Mutating an antibody against a Chroococcidiopsis transposase

How does an antibody grip a surface that mixes charge with grease? On this transposase from Chroococcidiopsis, the site spans strands and loops where flexible lysines and arginines lie beside valine, isoleucine, proline and tyrosine. A binder has to cover the nonpolar patches without burying a charge that has no partner. All structures and outcomes here are model predictions, and none has been tested by experiment.

Target sequence, possibly one domain of the protein: MFIRIKQVKGNSYFYLMESQGVEGKPHPVPKTIAYLGNQKAAISRLKASDYPAKDKLLSQVRAATPSVGKNQGKRGRPKQNPPA

Starting antibody Fv: VH: QVQLKESGPGLVAPSQSLSITCTVSGFSLTDDDVHWVRQPPGKGLEWLGMMFDYGGELYNSALKSRLSISKDNSKSQVFLKMNSLQTDDTAMYYCASPDPMFGDTLAYWGQGTSVTVSS VL: DIVMTQSPSSLAMSVGQKVTMNCKSSQSLLFKYIKQNFLAWYQQKPGQSPKLLIYFASNRESGVPDRFIGSGSGTDFTLTISSVEAEDLADYFCQQTYSYPYTFGGGTKVEIK

Predicted starting complex, target first:
């Protein structure tokens, strides 16, 4: 389990990922498990989870550098925090 | 704003190869995945495979020996190639893309391109 | 591969009636650590591409009317149309996204009398 961060218009958005083994692939491939929202929402959602490794995931989210204006003016998919 | 559009040959002879292009807009192929799905006339949907944002590919195991998926990020195009076509490969072919907010669920679909395999 | 089984294969209803269709998976689709089911429902109107209705078993996509209700967990899932309208004439498909390959159910055709 790991955290993936995507930048949209200078904002960071956090995704919970899992590696899944697939026949005929030398390495596991990523699978999107959940959208966690921005940093604040991701911390809250991870704290509420039953994850055995949630402290490691929380550390990854908390260590994320504040967003800079990457992808300014670039179209992207809408981002919103997930429902509770 | 997100759009996908398939372009294919329409009619193909048995034993020949199929090539379909998916042109995307509203997102970068370096940011999001693209999946391929087909539907035989009057039948259900079959997942064929996908192209990951990082450039890896994955195939339906039943069709893996005949399928090839590739992309050109700079042209916003994903390519599906299928070899050794048979008449039961006749279908509507779709490209689709997830919105990661919904996991790997396919939020955006192209209009599809019809492929007929006939002598 | 996870096998997805839909029932019934077809049904016909009058406008205003409740429609219920089922989807069963050969394995649990529940990722219990966050209590999330990896099941989606799609609507396909005649001559159109599939359209996402429901993600994670029970969440409506933006713009989907409240009459579409997804429920269930684990291996048994239901799509309900609380009061069917003429525009709901379509095929409905479930899909699992729990593990690759992301298999679909065989579909339920909904007709309006």
């Amino acid at each position: 389990m790991f955290i993936r961060i995507k930048q949209v218009k200078g904002n960071s958005y956090f995704y919970l990922m899992e590696s899944q083994g697939v026949e005929g692939k030398p390495h596991p491939v990523p699978k999107t498990i959940a959208y966690l929202g921005n940093q604040k929402a991701a911390i809250s959602r991870l704290k509420a989870s039953d994850y055995p490794a949630k402290d490691k995931l929380l550390s990854q989210v908390r260590a994320a550098t504040p967003s800079v204006g990457k992808n300014q003016g670039k179209r992207g998919r809408p981002k919103q925090n997930p429902p509770a | 704003q997100v759009q996908l559009k398939e372009s294919g040959p329409g009619l193909v002879a048995p034993s020949q190869s199929l090539s379909i292009t998916c042109t995307v807009s509203g997102f970068s192929l370096t940011d999001d995945d693209v999946h391929w799905v087909r539907q035989p006339p009057g039948k259900g949907l079959e997942w064929l495979g996908m192209m990951f944002d990082y450039g890896g590919e994955l195939y339906n195991s039943a069709l893996k020996s005949r399928l090839s998926i590739s992309k050109d990020n700079s042209k916003s195009q994903v390519f599906l190639k299928m070899n050794s076509l048979q008449t039961d490969d006749t279908a509507m072919y779709y490209c689709a893309s997830p919105d990661p907010m919904f996991g790997d669920t396919l939020a955006y679909w192209g209009q599809g391109t019809s492929v007929t395999v006939s002598s | 591969d996870i096998v997805m089984t839909q029932s019934p294969s077809s049904l016909a209803m009058s406008v205003g009636q409740k429609v219920t269709m089922n989807c069963k998976s050969s394995q649990s689709l529940l990722f219990k650590y966050i209590k999330q089911n990896f099941l989606a429902w799609y609507q396909q109107k005649p001559g159109q591409s599939p359209k996402l209705l429901i993600y994670f078993a029970s969440n409506r996509e933006s713009g989907v009317p409240d009459r579409f209700i997804g429920s269930g967990s684990g291996t048994d899932f239901t799509l309900t149309i609380s009061s069917v309208e003429a525009e709901d004439l379509a095929d409905y498909f479930c899909q699992q996204t729990y593990s690759y390959p992301y298999t679909f159910g065989g579909g339920t055709k909904v007709e309006i009398k």

Antibody residues are marked VH or VL, and all others belong to the target. Numbering runs sequentially along each chain. Each trial mutates the reference, meaning the best design so far.

Trial 1. Which direction does binding move with VH Gly26Ala and VH Ser97Ala? Prediction: nowhere; it stays flat. VH position 26, in CDR-H1, only grazes target Arg75 with either residue. In CDR-H3, alanine lacks the hydroxyl of VH Ser97, and the hydrogen bond to target Arg77 disappears. VH Asp32, Pro98 and Asp99 also lose their contacts with that arginine, which suggests that holding it contributes little. The starting design remains the reference.

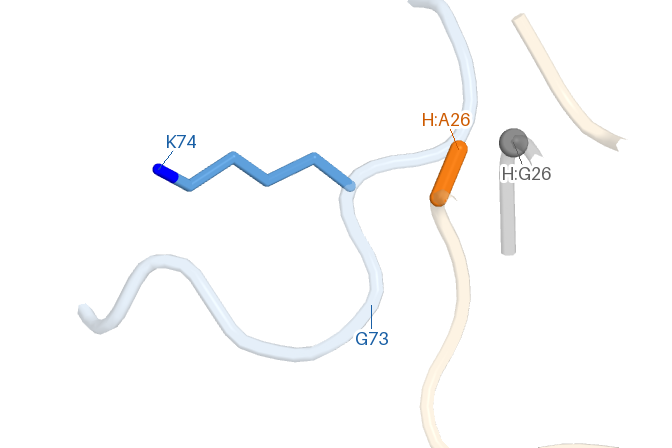
VH Gly26Ala near target Gly73 and Lys74, with the old side chain in gray, the new one in orange and target residues in blue. The close-ups each come from a single predicted structure, whose polar contacts are dashed; the discussion ignores those that don't recur across predictions.

Trial 2. Is VL Ser99Arg tolerated without loss of affinity? Prediction: yes, and affinity even improves. The short CDR-L3 serine only brushes target Gln20 and Lys31, whereas arginine packs against Gln20. Its longer side chain probably supplies contact surface that serine cannot, even on a target rich in positive charge. This variant becomes the reference.

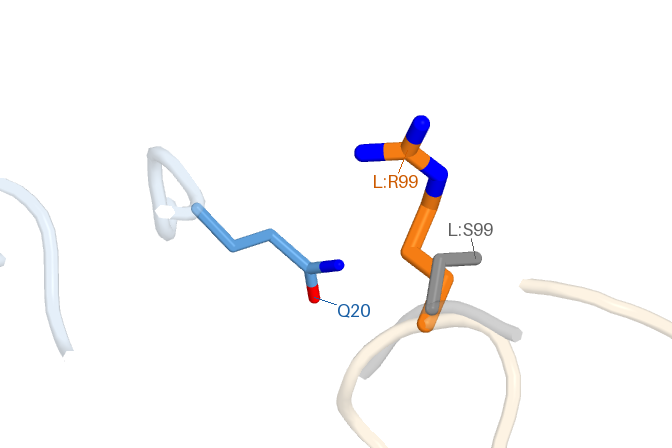
VL Ser99Arg beside target Gln20.

Trial 3. Compare the VH Leu58Arg variant with the reference: which binds more tightly? Prediction: the reference, by a wide margin. In CDR-H2, VH Leu58 rests against target Val22 and Lys25. The variant cannot be placed reliably on the target, so its contacts are unknown. A plausible reading is that arginine spoils a nonpolar contact while bringing positive charge next to a lysine. Leucine stays.

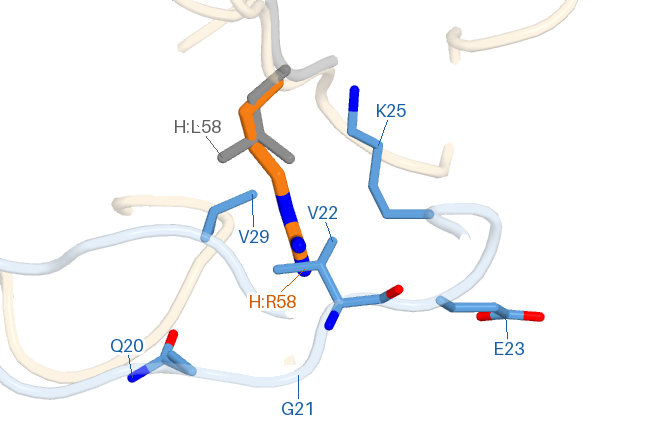
VH Leu58Arg laid onto the reference pose, among target Gln20, Val22, Glu23, Lys25 and Val29.

Trial 4. What is the likely effect of VH Pro100Leu with VL Tyr102Asn? Prediction: likely no real change. In CDR-H3, leucine packs on target Tyr15 as proline does, both offering a nonpolar face to the ring. In CDR-L3, asparagine gives up the tyrosine's faint contact with target Lys31. That lysine gains a salt bridge from VH Asp104 and packing from VL Tyr100, while contacts with target Gln20, Pro30 and Ile33 drop away. Neither mutation is kept.

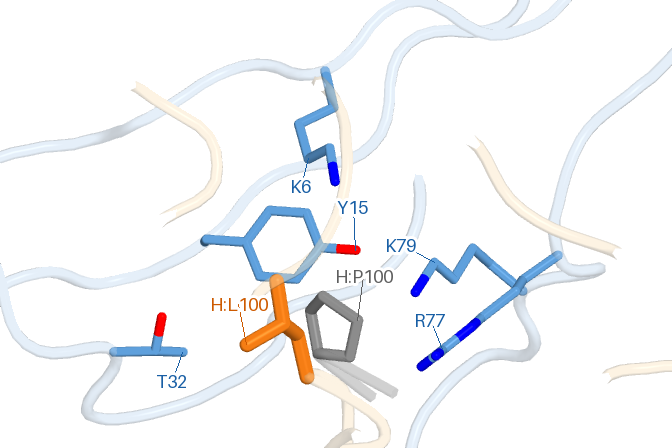
VH Pro100Leu with target Tyr15, Thr32 and Lys6 nearby.

Trial 5. Which way does binding move with VL Thr97Ser? Prediction: it stays level. This CDR-L3 position makes a backbone hydrogen bond to target Lys31 with either residue, so the threonine's methyl group appears dispensable. VH Asp104 and VL Tyr102 gain polar contacts with Lys31, while VH Phe52 leaves target Pro30 and VL Gln36 loses its bond to target Ile33. The reference is unchanged.

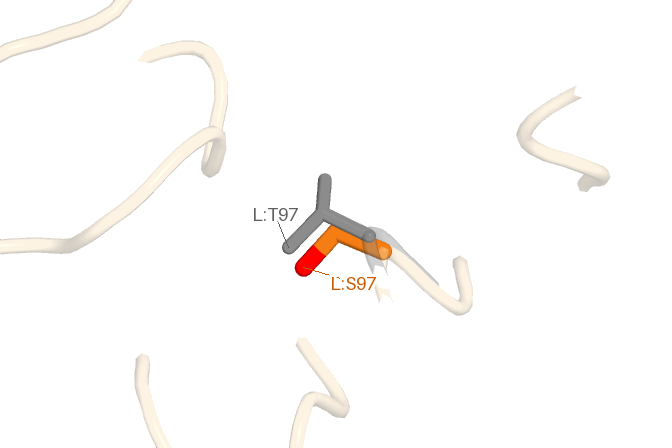
VL Thr97Ser, with no target residue close enough to be drawn.

Trial 6. Is VH Ser28Ala tolerated without loss of affinity? Prediction: yes, with affinity unchanged. Neither residue at this CDR-H1 position keeps a lasting contact with the target, so removing the hydroxyl has no evident interface cost. Farther away, VL Phe31 gains packing on target Glu18 and the VL Gln36 hydrogen bond lapses. The mutation is set aside.

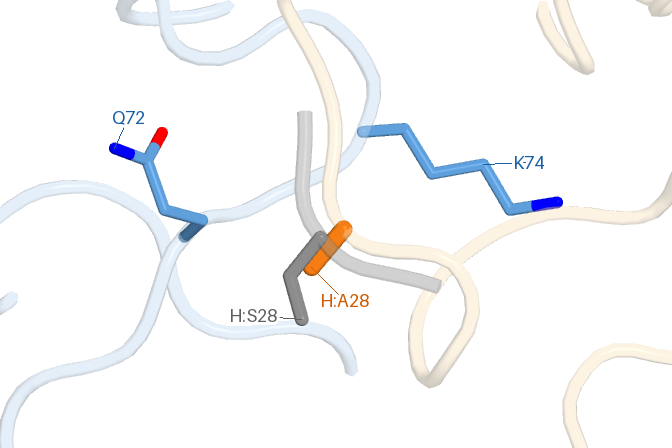
VH Ser28Ala near target Gln72 and Lys74.

Trial 7. Which binds more tightly, the reference or a variant with VL Gln36Asn and VL Tyr102Gly? Prediction: neither; they look equivalent. In CDR-L1, VL Gln36 hydrogen-bonds to the backbone of target Ile33, and asparagine, one carbon shorter, apparently cannot reach. Glycine removes the ring that skims target Lys31, while VH Asp104 and VL Tyr100 engage that lysine as in trial 4. Both original side chains seem expendable here, though the new contacts may mask a cost. The reference stands.

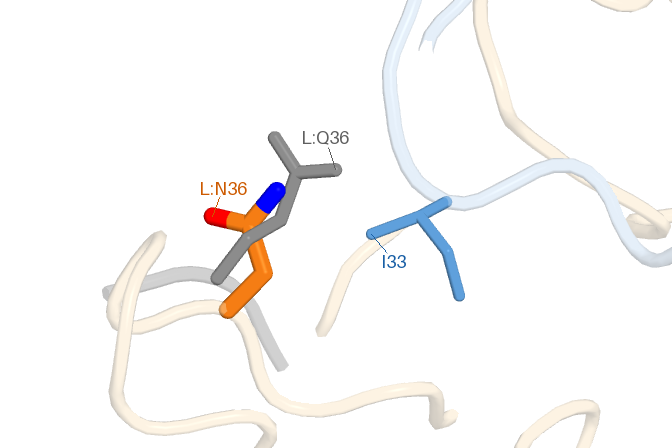
VL Gln36Asn beside target Ile33.

Trial 8. What is the likely effect of VH Met101Asp with VH Gly103Leu? Prediction: likely a large loss in binding. Both lie in CDR-H3. Methionine packs on target Tyr35 and Gln80, but the short, charged aspartate makes only glancing contact there. Glycine just skims target Thr32, whereas leucine presses on the stretch from Thr32 to Tyr35. The antibody shifts, losing the contacts of VL Ile34 and Gln36 with target Ile33 and of VH Phe52 with target Pro30. Lost nonpolar packing, crowding or both could be responsible. Neither mutation is kept.

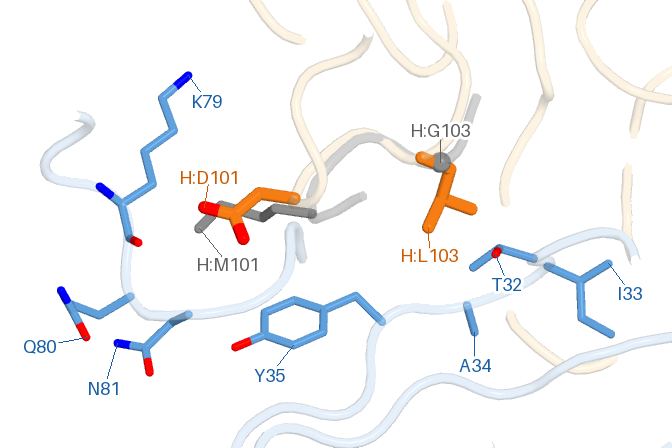
VH Met101Asp and VH Gly103Leu alongside target Thr32 to Tyr35, Lys79 and Gln80.

Trial 9. In which direction does VL Ile34Tyr take binding? Prediction: it stays flat. The CDR-L1 isoleucine packs on target Ile33, while the longer tyrosine lies against target Ala34 and Leu36. One nonpolar contact seems to substitute for another. New hydrogen bonds from VH Asp104 to target Thr32 and a salt bridge from VH Asp32 to target Arg75 bring no net predicted benefit. Isoleucine stays.

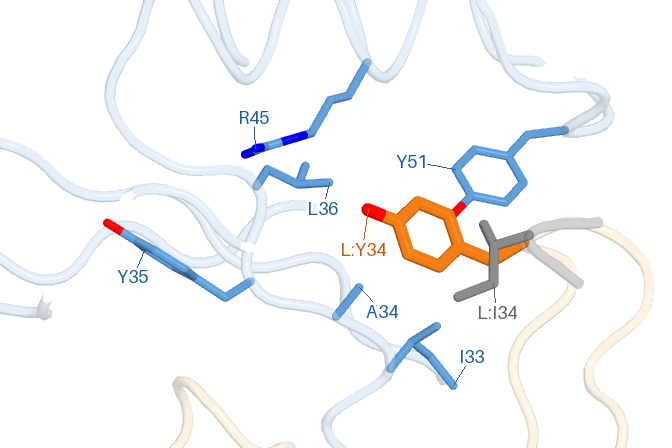
VL Ile34Tyr near target Ile33, Ala34, Leu36 and Tyr51.

Trial 10. Are VH Asp32Glu and VH Glu57Ile tolerated without loss of affinity? Prediction: yes, with affinity about the same. Lengthening the CDR-H1 acid trades a salt bridge with target Arg77 for one with target Lys6. In CDR-H2, isoleucine preserves the glutamate's backbone hydrogen bond to target Lys25, an interaction that needs no side-chain charge. The pair is not carried forward.

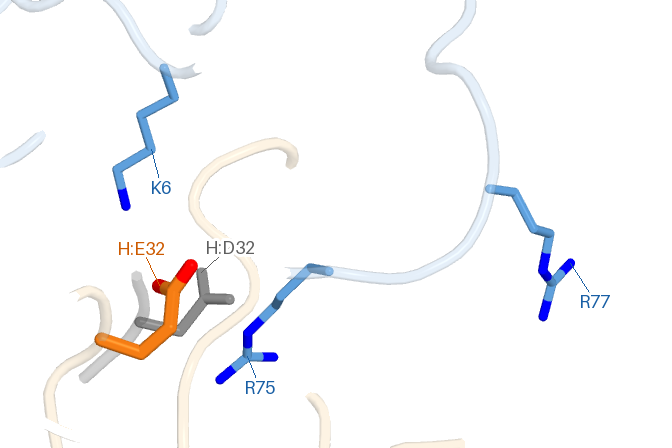
VH Asp32Glu among target Lys6, Arg75 and Arg77.

Trial 11. Compare the reference with a variant carrying VH Gly26Glu and VH Phe27Trp: which binds more tightly? Prediction: neither has the edge. In CDR-H1, the glutamate finds no steady partner. Tryptophan's broader ring packs on target Arg77, which phenylalanine only grazes, and VH Asp31 gains packing on target Arg75. Together with trial 1, this suggests that contact with Arg77 matters little, whether added or removed. The reference is retained.

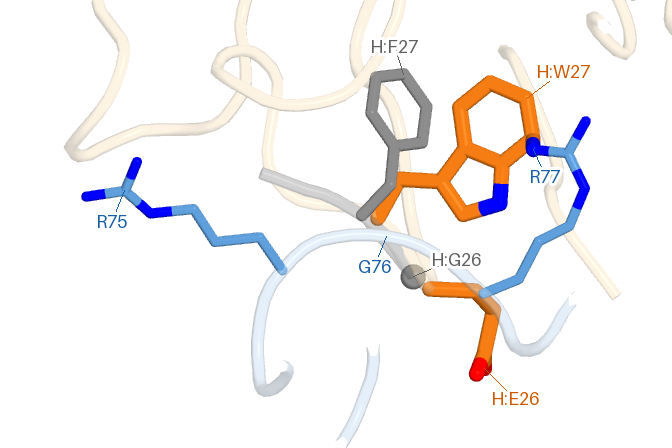
VH Phe27Trp and VH Gly26Glu near target Arg75, Gly76 and Arg77.

Trial 12. What is the likely effect of VH Asp31Thr with VL Thr97Ala? Prediction: likely a gain in binding. The first mutation removes a charge from CDR-H1 and the second trims a CDR-L3 side chain, yet their backbone hydrogen bonds to target Lys6 and Lys31, respectively, persist. VH Pro100 gains packing on target Thr32, and VH Asp104 and VL Tyr100 engage Lys31, while contacts with target Gln20, Pro30 and Ile33 are lost. Much of this rearrangement also occurs in neutral trials 4 and 7, so the contacts do not clearly explain the gain, and neither mutation can be credited alone. Both enter the new reference.

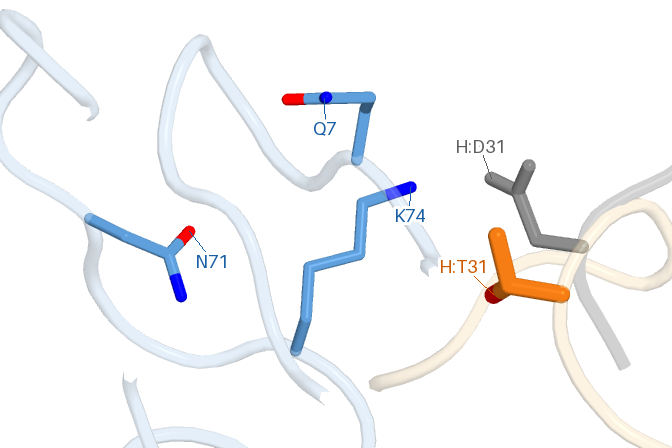
VH Asp31Thr near target Gln7, Asn71 and Lys74.

Trial 13. Which direction does binding move with VH Pro100Leu and VH Gly103Leu? Prediction: downward. At VH position 100, leucine keeps proline's contact with target Tyr15 but loses the one with Thr32. At VH position 103, it packs on target Thr32, Ile33 and Ala34, where glycine has no steady contact. VL Phe31 also exchanges target Met1 for Lys31. Since VH Pro100Leu appears in neutral trial 4 and VH Gly103Leu in unfavorable trial 8, suspicion falls on replacing the glycine, which may give CDR-H3 room or flexibility. Neither is tested alone, and neither is kept.

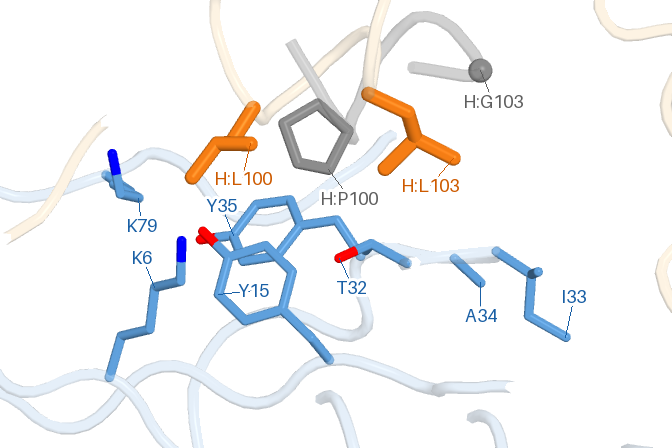
VH Pro100Leu and VH Gly103Leu beside target Tyr15 and Thr32 to Tyr35.

Trial 14. Is VH Ser28Pro tolerated without loss of affinity? Prediction: yes, and affinity is unchanged. Proline restricts the backbone, but CDR-H1 appears to accommodate it. Like serine and alanine at this position, it makes no lasting contact with the target. Serine stays.

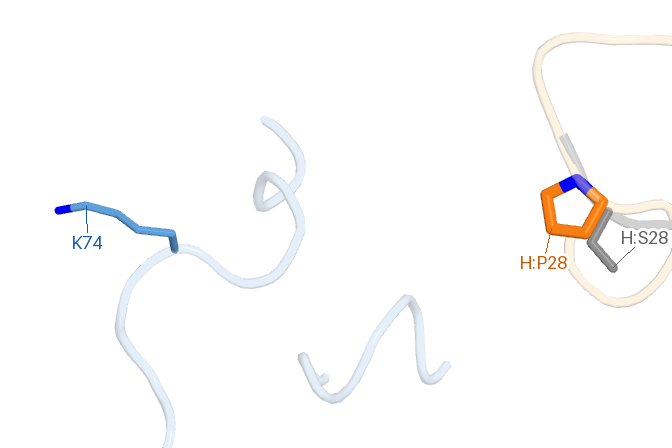
VH Ser28Pro near target Lys74.

Trial 15. Which binds more tightly, the reference or a variant with VH Asp104Trp and VL Phe38Tyr? Prediction: the reference, by far. In CDR-H3, VH Asp104 forms a salt bridge with target Lys31, while VL Phe38, in CDR-L1, packs on Lys31 and Ile33. The variant yields no dependable binding pose. Tryptophan removes the lysine's charge partner and adds bulk, and tyrosine brings a hydroxyl to a largely nonpolar contact. Either could be the cause, and both are discarded.

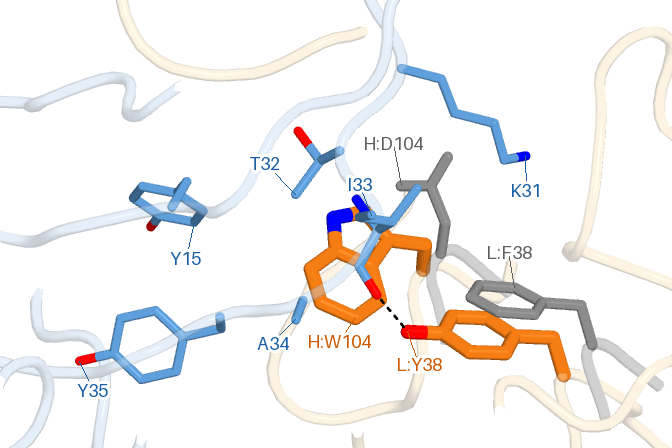
VH Asp104Trp and VL Phe38Tyr around target Tyr15, Lys31, Thr32 and Ile33.

The best design overall is that of trial 12, carrying VL Ser99Arg, VH Asp31Thr and VL Thr97Ala. It is predicted to bind far better than the starting antibody, with a confidently modelled interface.

Final antibody Fv: VH: QVQLKESGPGLVAPSQSLSITCTVSGFSLTTDDVHWVRQPPGKGLEWLGMMFDYGGELYNSALKSRLSISKDNSKSQVFLKMNSLQTDDTAMYYCASPDPMFGDTLAYWGQGTSVTVSS VL: DIVMTQSPSSLAMSVGQKVTMNCKSSQSLLFKYIKQNFLAWYQQKPGQSPKLLIYFASNRESGVPDRFIGSGSGTDFTLTISSVEAEDLADYFCQQAYRYPYTFGGGTKVEIK

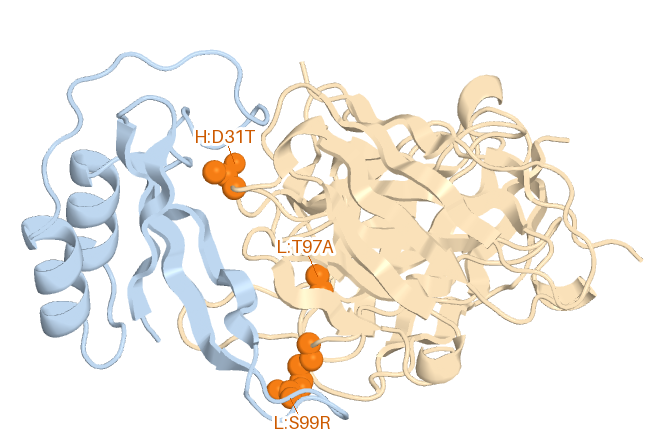
The whole final complex, with the target in pale blue, the antibody in pale orange and the side chains that differ from the start as orange spheres.

What does this target want from a binder? The predictions favor nonpolar and aromatic cover along the strand from Val29 to Tyr35 and on its neighbors. VH Leu58 and VL Tyr100 cover target Val22 and Val29, with VH Phe52 and Tyr54 on Val29 and Pro30. VL Phe31, Ile34 and Phe38 surround target Ile33, while VH Pro100 and Met101 meet target Tyr15 and Tyr35. Several of these positions are never mutated, so their importance rests on modelled contacts alone.

Among polar contacts, the favored design places VH Asp104 at target Lys31, VH Asp53 at Arg4 and Lys6, and VL Lys35 at Asp50. A long side chain at VL position 99 has the clearest support: arginine packs on target Gln20 and, in the final model, hydrogen-bonds to the backbone of Gly21. VH position 31 and VL position 97 bind through the backbone, and threonine and alanine are favored there as a pair.

The predictions argue against arginine at VH position 58 and, less directly, against bulk at VH position 103. They also disfavor the variants that put an acid at VH position 101, or tryptophan at VH position 104 with tyrosine at VL position 38, though these mutations are never isolated. Changing VH positions 26 to 28 or reaching for target Arg77 offers little predicted return.